Interviewer: What is the target?

Designer: A MerR family transcriptional regulator from Actinomycetota, possibly just one domain of it. The site is a helical surface mixing hydrophobic and charged side chains.

Interviewer: The target sequence is: MSTDPLHPLDDPDHPVLTMSQAAELLGVQAAFLRSLDSGGVLSPHRSPGGHRRYSRAQLRIAARVRVLLDDGHPLSSAQVIVQLQDDLADAVADADAARQELRDHDSRSA

The starting nanobody, numbered sequentially along its chain, is: QVQLVETGGGLVQPGGSLRLSCTASGFSVEFLDMTWYRQAPGKQRELVAVIEIPRDRTNYTDSVRGRFTISRDNTKNMVYLQMNSLKPEDTAVYYCNVRFGGSWGQGTQVTVSS

The two are predicted to dock like this:
């Protein structure tokens, strides 16, 4: 078990940002963020008081969706494109890790 | 409104250096993978460099690796391309963009000539 977890503020998945803070960081209106929540693109955590809290990872998703909408894609297509981009990145990372494991194995066998 | 403004291009001798700047407005570069592309006359636009969040991992096309460096300044909402050891083959209009973005700025001309 790892004994060095990320601090909450350093964790990109930690939902610390209010809607106002998220909107300011992204350069969007709060209404845009509400539309992504309503559309099922984001599922922000709710504080004990019922207020939306956003993670930095969710802000990245919102920013990427915003760019695709500005390029003329409908929301449903933008969501699929973002998911495909992430799937491709994961596949490339997996391939790179597999190549490194193979090189490391060959070196140990020598 | 998403806008990208490239500056810093110019005429330089082979072996010289230039630093290109990209000022973004209407979005925050902090939350997006950012790229530089270039287009030489009569050629397709080609990817030059990418910087990926969250750890700012960089990657480059083979012809510029070791000579060019992409970076960003989130507080100024800017992206940079430091170009060293320039060659005539680097002559092109350079564009910054969001990775996979479809909107382009005017670009900045880099000309490497003796």

How do they meet?

Designer: Mostly through the binder's CDR1. Its F31 lies against target L25, L26, R56, L59 and R60, and its L32 against A63, R64 and V67. Binder E30 and D33 form salt bridges with target R56 and R60. All structures and binding outcomes here are computed predictions, not measurements.

Interviewer: In CDR3, binder F100 grazes target D71 and Q85, and G101 grazes V67 and D71. Is F100Y/G101R predicted to improve recognition?

Designer: Yes, it improves, and this mutant becomes the running best. Y100 rests against target Q85 and R101 against V67, while binder V2 and S103 gain backbone hydrogen bonds to D70 and D71. Added side-chain reach probably helps, though neither substitution is isolated.

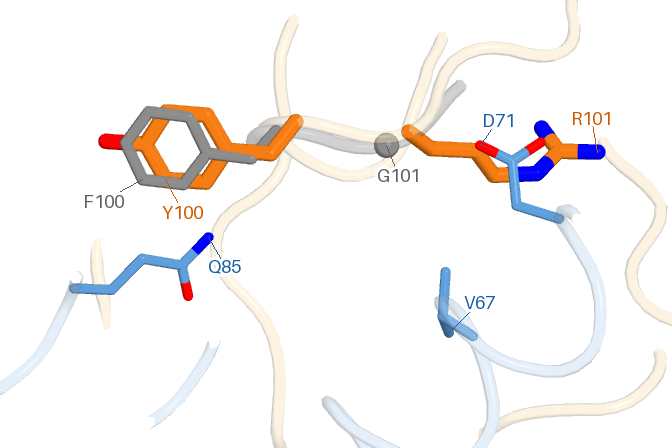
F100Y/G101R near target V67, D71 and Q85, with old side chains gray, new ones orange and target residues blue. Dashes in these pictures mark polar contacts in a single prediction; the description keeps to bonds found in a majority of the models.

Interviewer: Binder S28 hydrogen-bonds to the target's L25 backbone, and R101 touches V67. Is S28E/R101E a worse binder than the running best?

Designer: Yes, it is predicted to be far worse, with no reliable pose. Glutamate at 101 may be repelled by target D71, but S28E could also be responsible.

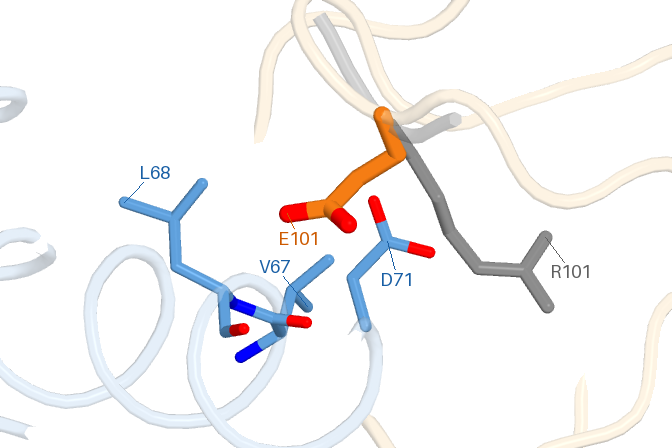
R101E laid onto the earlier pose, beside target V67, L68 and D71.

Interviewer: In CDR1, binder G26 skims target G27 and R66, and F27 skims L26. If I introduce G26N/F27H, does predicted binding go down?

Designer: No, it goes up, giving a new running best. The N26 backbone hydrogen-bonds to target R66. H27 lies along R66, V67 and D70 and hydrogen-bonds to D70, which phenylalanine's ring cannot do. Binder R101 gains a salt bridge with D71, although V2 loses D70. The new polar pairings plausibly outweigh the losses.

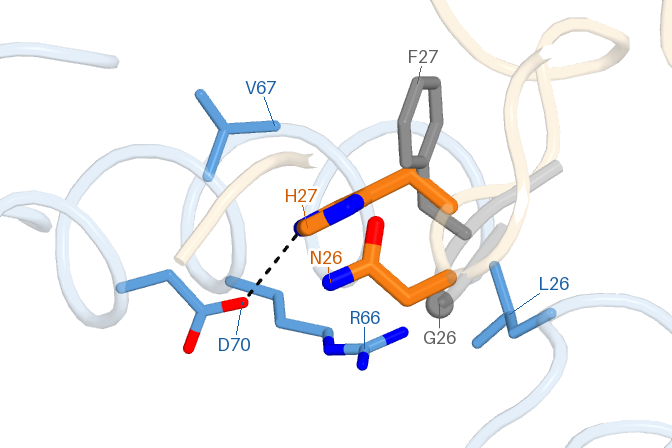
G26N/F27H with target L26, R66, V67 and D70.

Interviewer: Binder R101 now pairs with target D71, which S103 only brushes. Does R101Y/S103T improve predicted recognition?

Designer: No, it worsens. Y101 touches target V67 and D71, and T103 stays marginal. Tyrosine apparently does not make up for the lost charge pair.

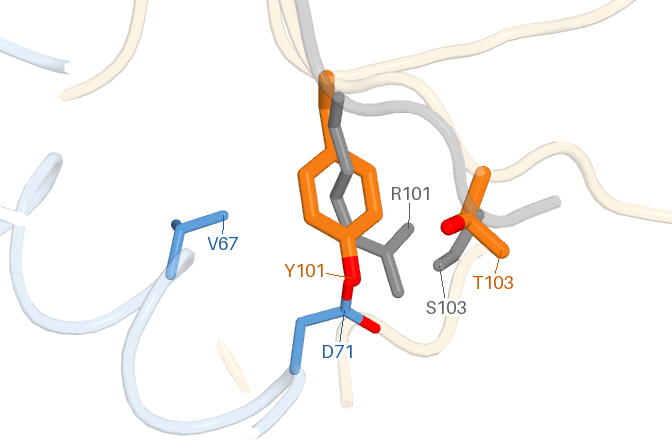
R101Y/S103T with target V67 and D71.

Interviewer: Binder L32 covers target A63, R64 and V67, and R101 has its D71 bridge. Is L32Y/R101M expected to bind worse?

Designer: Yes, it binds worse in the model, and the pose moves. Y32 hydrogen-bonds to target R66 and the L26 backbone, M101 touches R66, and binder N26 and H27 lose their R66 contacts. Tyrosine may be too large for leucine's place.

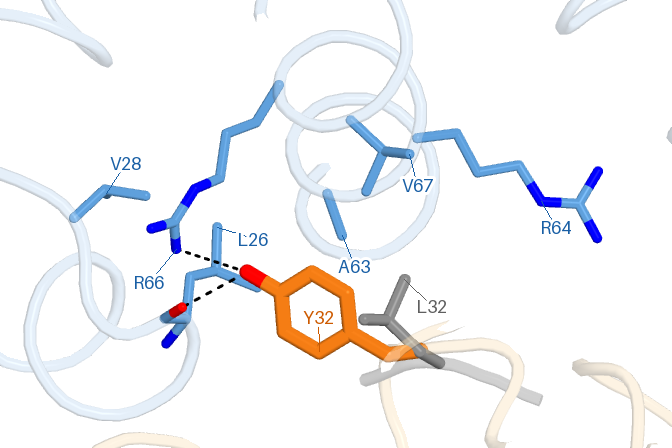
L32Y with target L26, A63, R64, R66 and V67.

Interviewer: Binder F31 sits among target L25, L26, R56, L59 and R60, while S103 grazes D71. With F31D/S103N, does predicted binding go down?

Designer: Yes, it drops steeply, and no dependable pose emerges. I suspect F31D, since it replaces a large nonpolar ring with a small charged group among leucines.

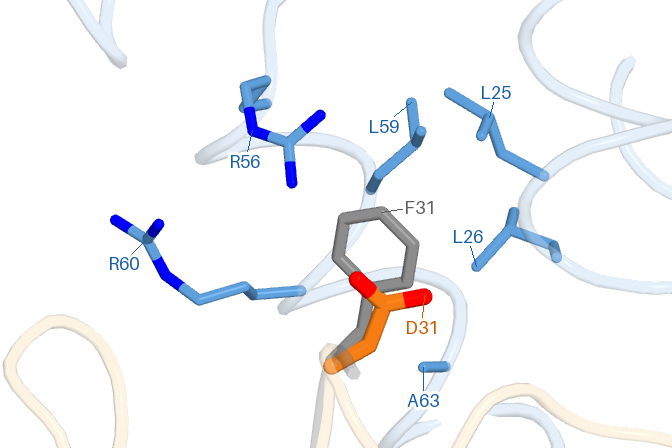
F31D laid onto the earlier pose, among target L25, L26, R56, L59 and R60.

Interviewer: Take that same F31 contact, along with R101's bridge to target D71. Does F31P/R101W improve recognition?

Designer: No, predicted recognition is much worse, and the binder cannot be placed with confidence. Proline has far less reach than phenylalanine and constrains the loop, though tryptophan may share the blame.

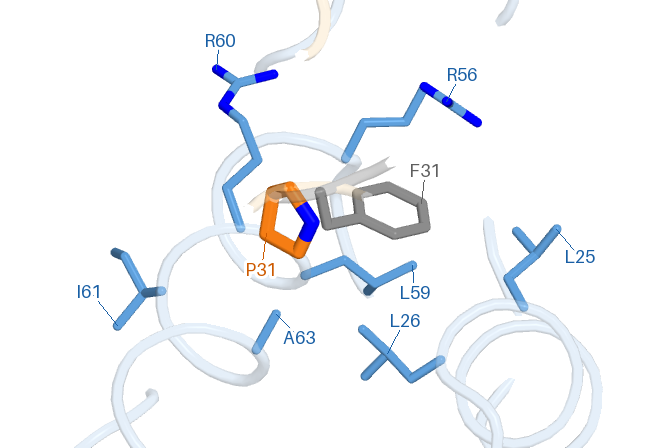
F31P laid onto the earlier pose, among target L25, L26, R56, L59 and R60.

Interviewer: Binder H27 contacts target R66, V67 and D70, and Y100 contacts Q85. Is H27F/Y100N a worse binder than the running best?

Designer: Yes, it is predicted to bind worse. N100 still touches target Q85, but F27 only brushes L26. Losing the hydrogen bond to D70 may contribute.

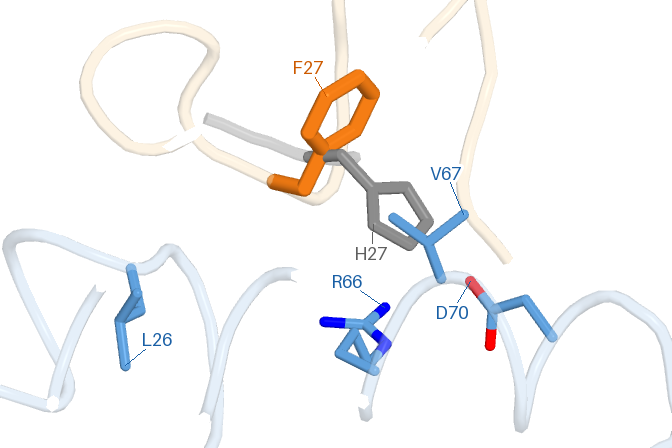
H27F with target L26, R66, V67 and D70.

Interviewer: Binder Y100 leans on target Q85, and R101 on D71. If I introduce Y100D/R101W, does predicted binding fall?

Designer: Yes, it falls sharply, even though D100 hydrogen-bonds to target Q85 and W101 spreads over V67, D70 and D71. Swapping a positive charge for a negative one in this loop probably suits those aspartates poorly.

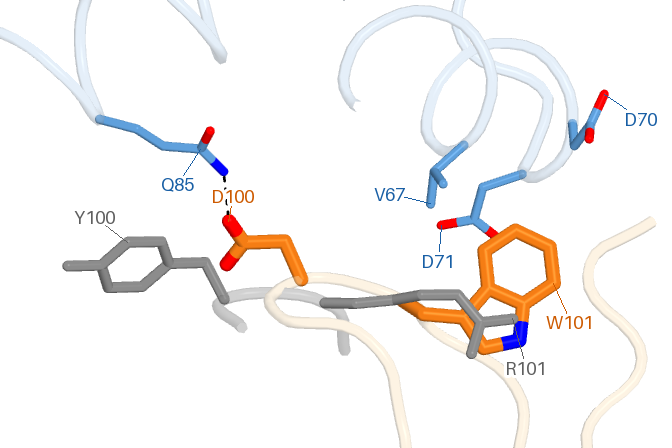
Y100D/R101W with target V67, D70, D71 and Q85.

Interviewer: Binder N26 bonds to target R66 through its backbone, and Y100 touches Q85. Does N26T/Y100N improve predicted recognition?

Designer: No, it worsens greatly, leaving no trustworthy pose. Y100N kept a pose alongside H27F, so suspicion falls on N26T or the combination. Branched threonine may disfavor a backbone shape that glycine and asparagine allow.

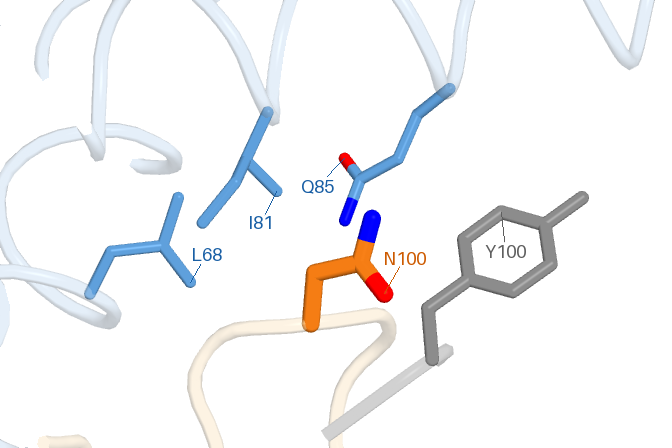
Y100N laid onto the earlier pose, near target L68, I81 and Q85.

Interviewer: Binder H27 hydrogen-bonds to target D70, and R101 pairs with D71. Is H27W/R101H expected to be a worse binder?

Designer: No, it binds about the same in the model, so the running best stands. W27 hydrogen-bonds to target D70, H101 to D71, and both touch V67. Other donors can apparently serve these aspartates.

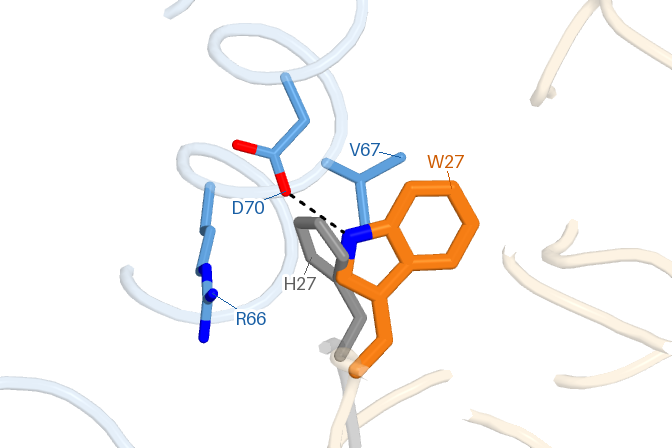
H27W with target R66, V67 and D70.

Interviewer: Binder H27 spans target R66, V67 and D70, and L32 spans A63, R64 and V67. With H27Y/L32N, does predicted binding go down?

Designer: Yes, it drops. Y27 keeps a hydrogen bond to target D70, but N32 hardly reaches leucine's former partners. Poorer nonpolar coverage is the likely cost.

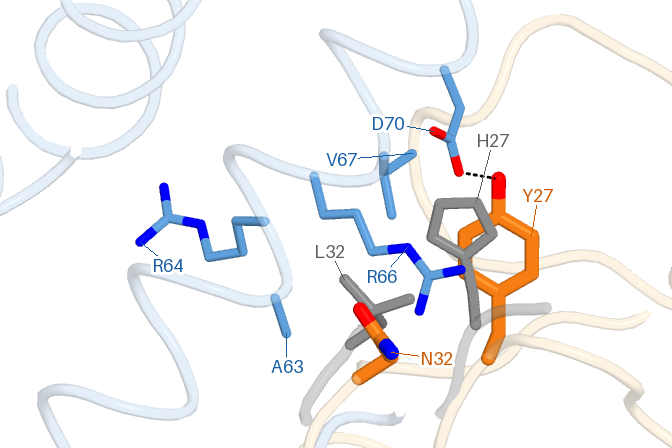
H27Y/L32N with target A63, R64, R66, V67 and D70.

Interviewer: Binder S28 touches target L26 and bonds to the L25 backbone, while Y100 meets Q85. Does S28W/Y100L improve recognition?

Designer: No, predicted recognition worsens. L100 retains target Q85, but the pose changes: W28 touches V67 and bonds to the L26 backbone, and binder N26 and H27 lose R66. Tryptophan's bulk may displace the loop.

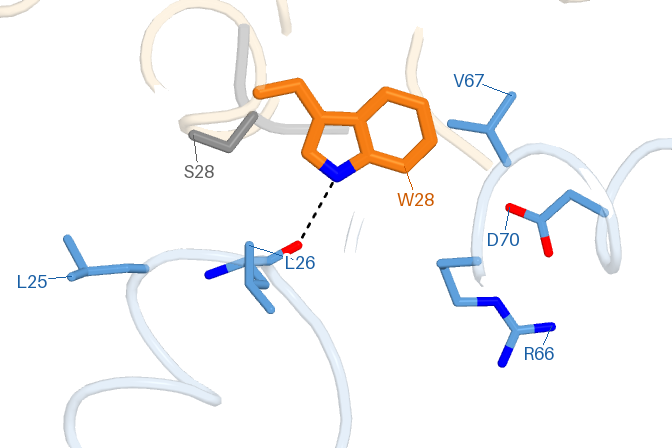
S28W with target L25, L26, R66, V67 and D70.

Interviewer: Binder H27 and R101 engage target D70 and D71, respectively. Is H27F/R101S a worse binder than the running best?

Designer: Yes, the prediction is worse. F27 only skims target L26 and R66, and S101 skims V67 and D71. Giving up both side-chain bonds to the aspartates probably matters.

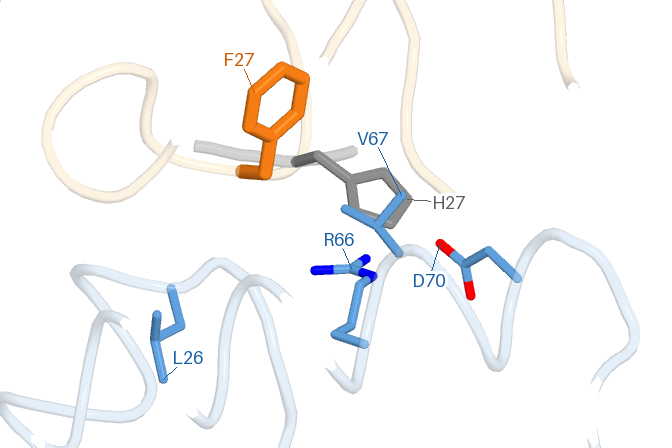
H27F with target L26, R66, V67 and D70.

Interviewer: Starting from those same bonds to target D70 and D71, does H27I/R101W make predicted binding go down?

Designer: Yes, it drops. I27 touches target A63 and R66, and W101 touches V67. These greasy contacts seem a poor exchange for the polar ones.

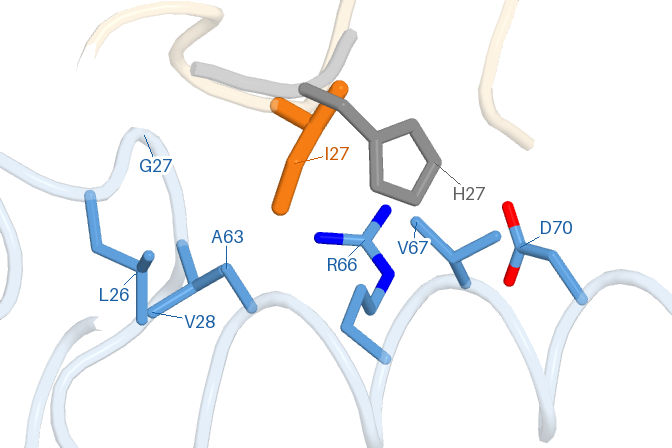
H27I with target A63, R66, V67 and D70.

Interviewer: Binder H27 bonds to target D70, and I53 in CDR2 rests on R60. Does H27F/I53A improve predicted recognition?

Designer: No, it is essentially unaffected, and neither substitution is kept. F27 and A53 make only glancing contact, and binder R101 loses its D71 bridge, though V2 regains target D70. The contacts don't fully explain the tie, but it suggests neither H27 nor that bridge is indispensable.

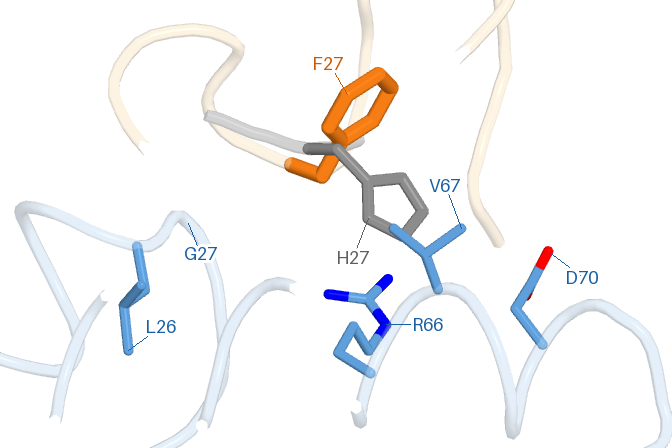
H27F with target L26, G27, R66, V67 and D70.

Interviewer: Binder I53 touches target R60, while G102 in CDR3 has no consistent partner. Is I53V/G102N expected to be a worse binder?

Designer: No, it is predicted to bind better and becomes the running best. V53 still touches target R60, and N102 has no lasting contact, so the contacts leave this gain unexplained.

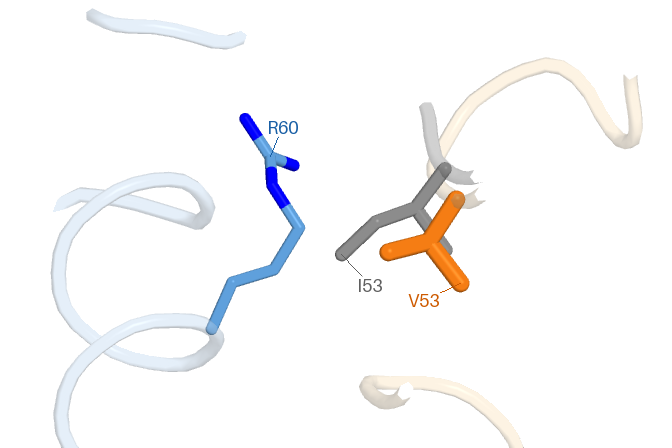
I53V with target R60.

Interviewer: Binder S28 rests against target L26, and R101 bridges to D71. If I introduce S28D/R101G, does predicted binding go down?

Designer: Yes, it drops a long way. D28 hardly meets target L25 and L26, and G101 hardly meets D71, although binder N102 and S103 gain hydrogen bonds to D71. An acid beside leucines and the missing arginine could both hurt.

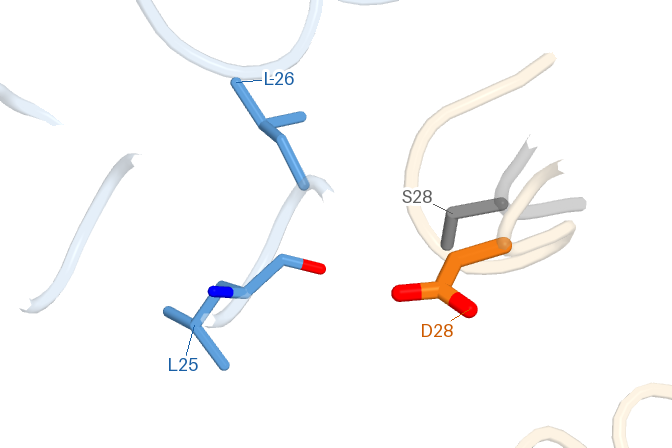
S28D with target L25 and L26.

Interviewer: Binder P54 in CDR2 touches target R60, and S103 has no regular partner. Does P54E/S103G improve predicted recognition?

Designer: No, it stays about level, so the running best remains. Neither new residue holds a contact, but binder D33 picks up a salt bridge with target R60, perhaps compensating.

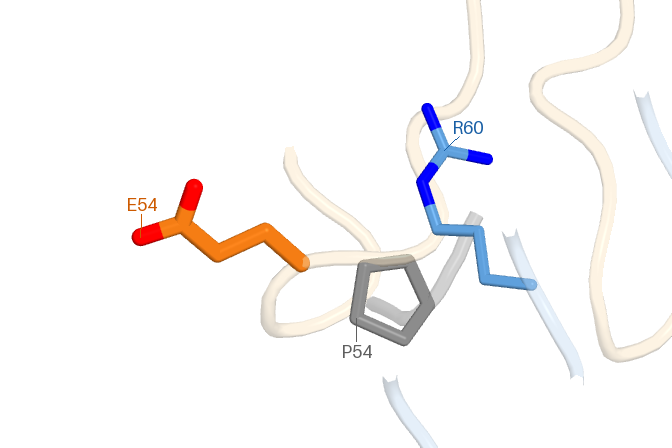
P54E with target R60.

Interviewer: Which design comes out best overall?

Designer: The one carrying G26N/F27H/I53V/F100Y/G101R/G102N. It is predicted to bind far better than the start, with a confidently modelled interface.

Its sequence is: QVQLVETGGGLVQPGGSLRLSCTASNHSVEFLDMTWYRQAPGKQRELVAVIEVPRDRTNYTDSVRGRFTISRDNTKNMVYLQMNSLKPEDTAVYYCNVRYRNSWGQGTQVTVSS

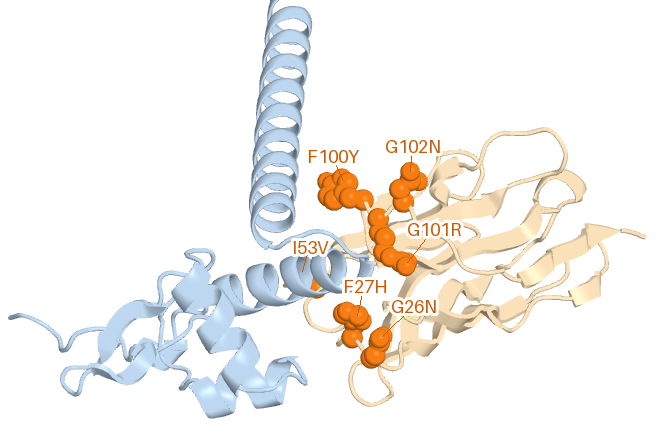
The whole final complex, with the target pale blue, the binder pale orange and side chains that differ from the start as orange spheres.

Interviewer: What does this target want from a binder?

Designer: The predictions favor a hydrophobic center in CDR1: F31 among target L25, L26, R56, L59 and R60, and L32 across A63, R64 and V67, with binder V2 and V98 also covering V67. Around it, they favor hydrogen-bond donors at binder 27 and 101 facing target D70 and D71, with histidine and arginine working well and tryptophan and histidine about matching them. The best design also keeps binder E30 paired with target R56, N26's backbone bonded to R66, a small serine at 28, valine at 53 against R60 and tyrosine at 100 against Q85.

They disfavor replacing binder F31 or L32, putting bulk or acid at 28, threonine at 26, acids at 100 or 101, and tryptophan at 101. Since every mutant carries paired substitutions, these preferences for individual positions remain inferences.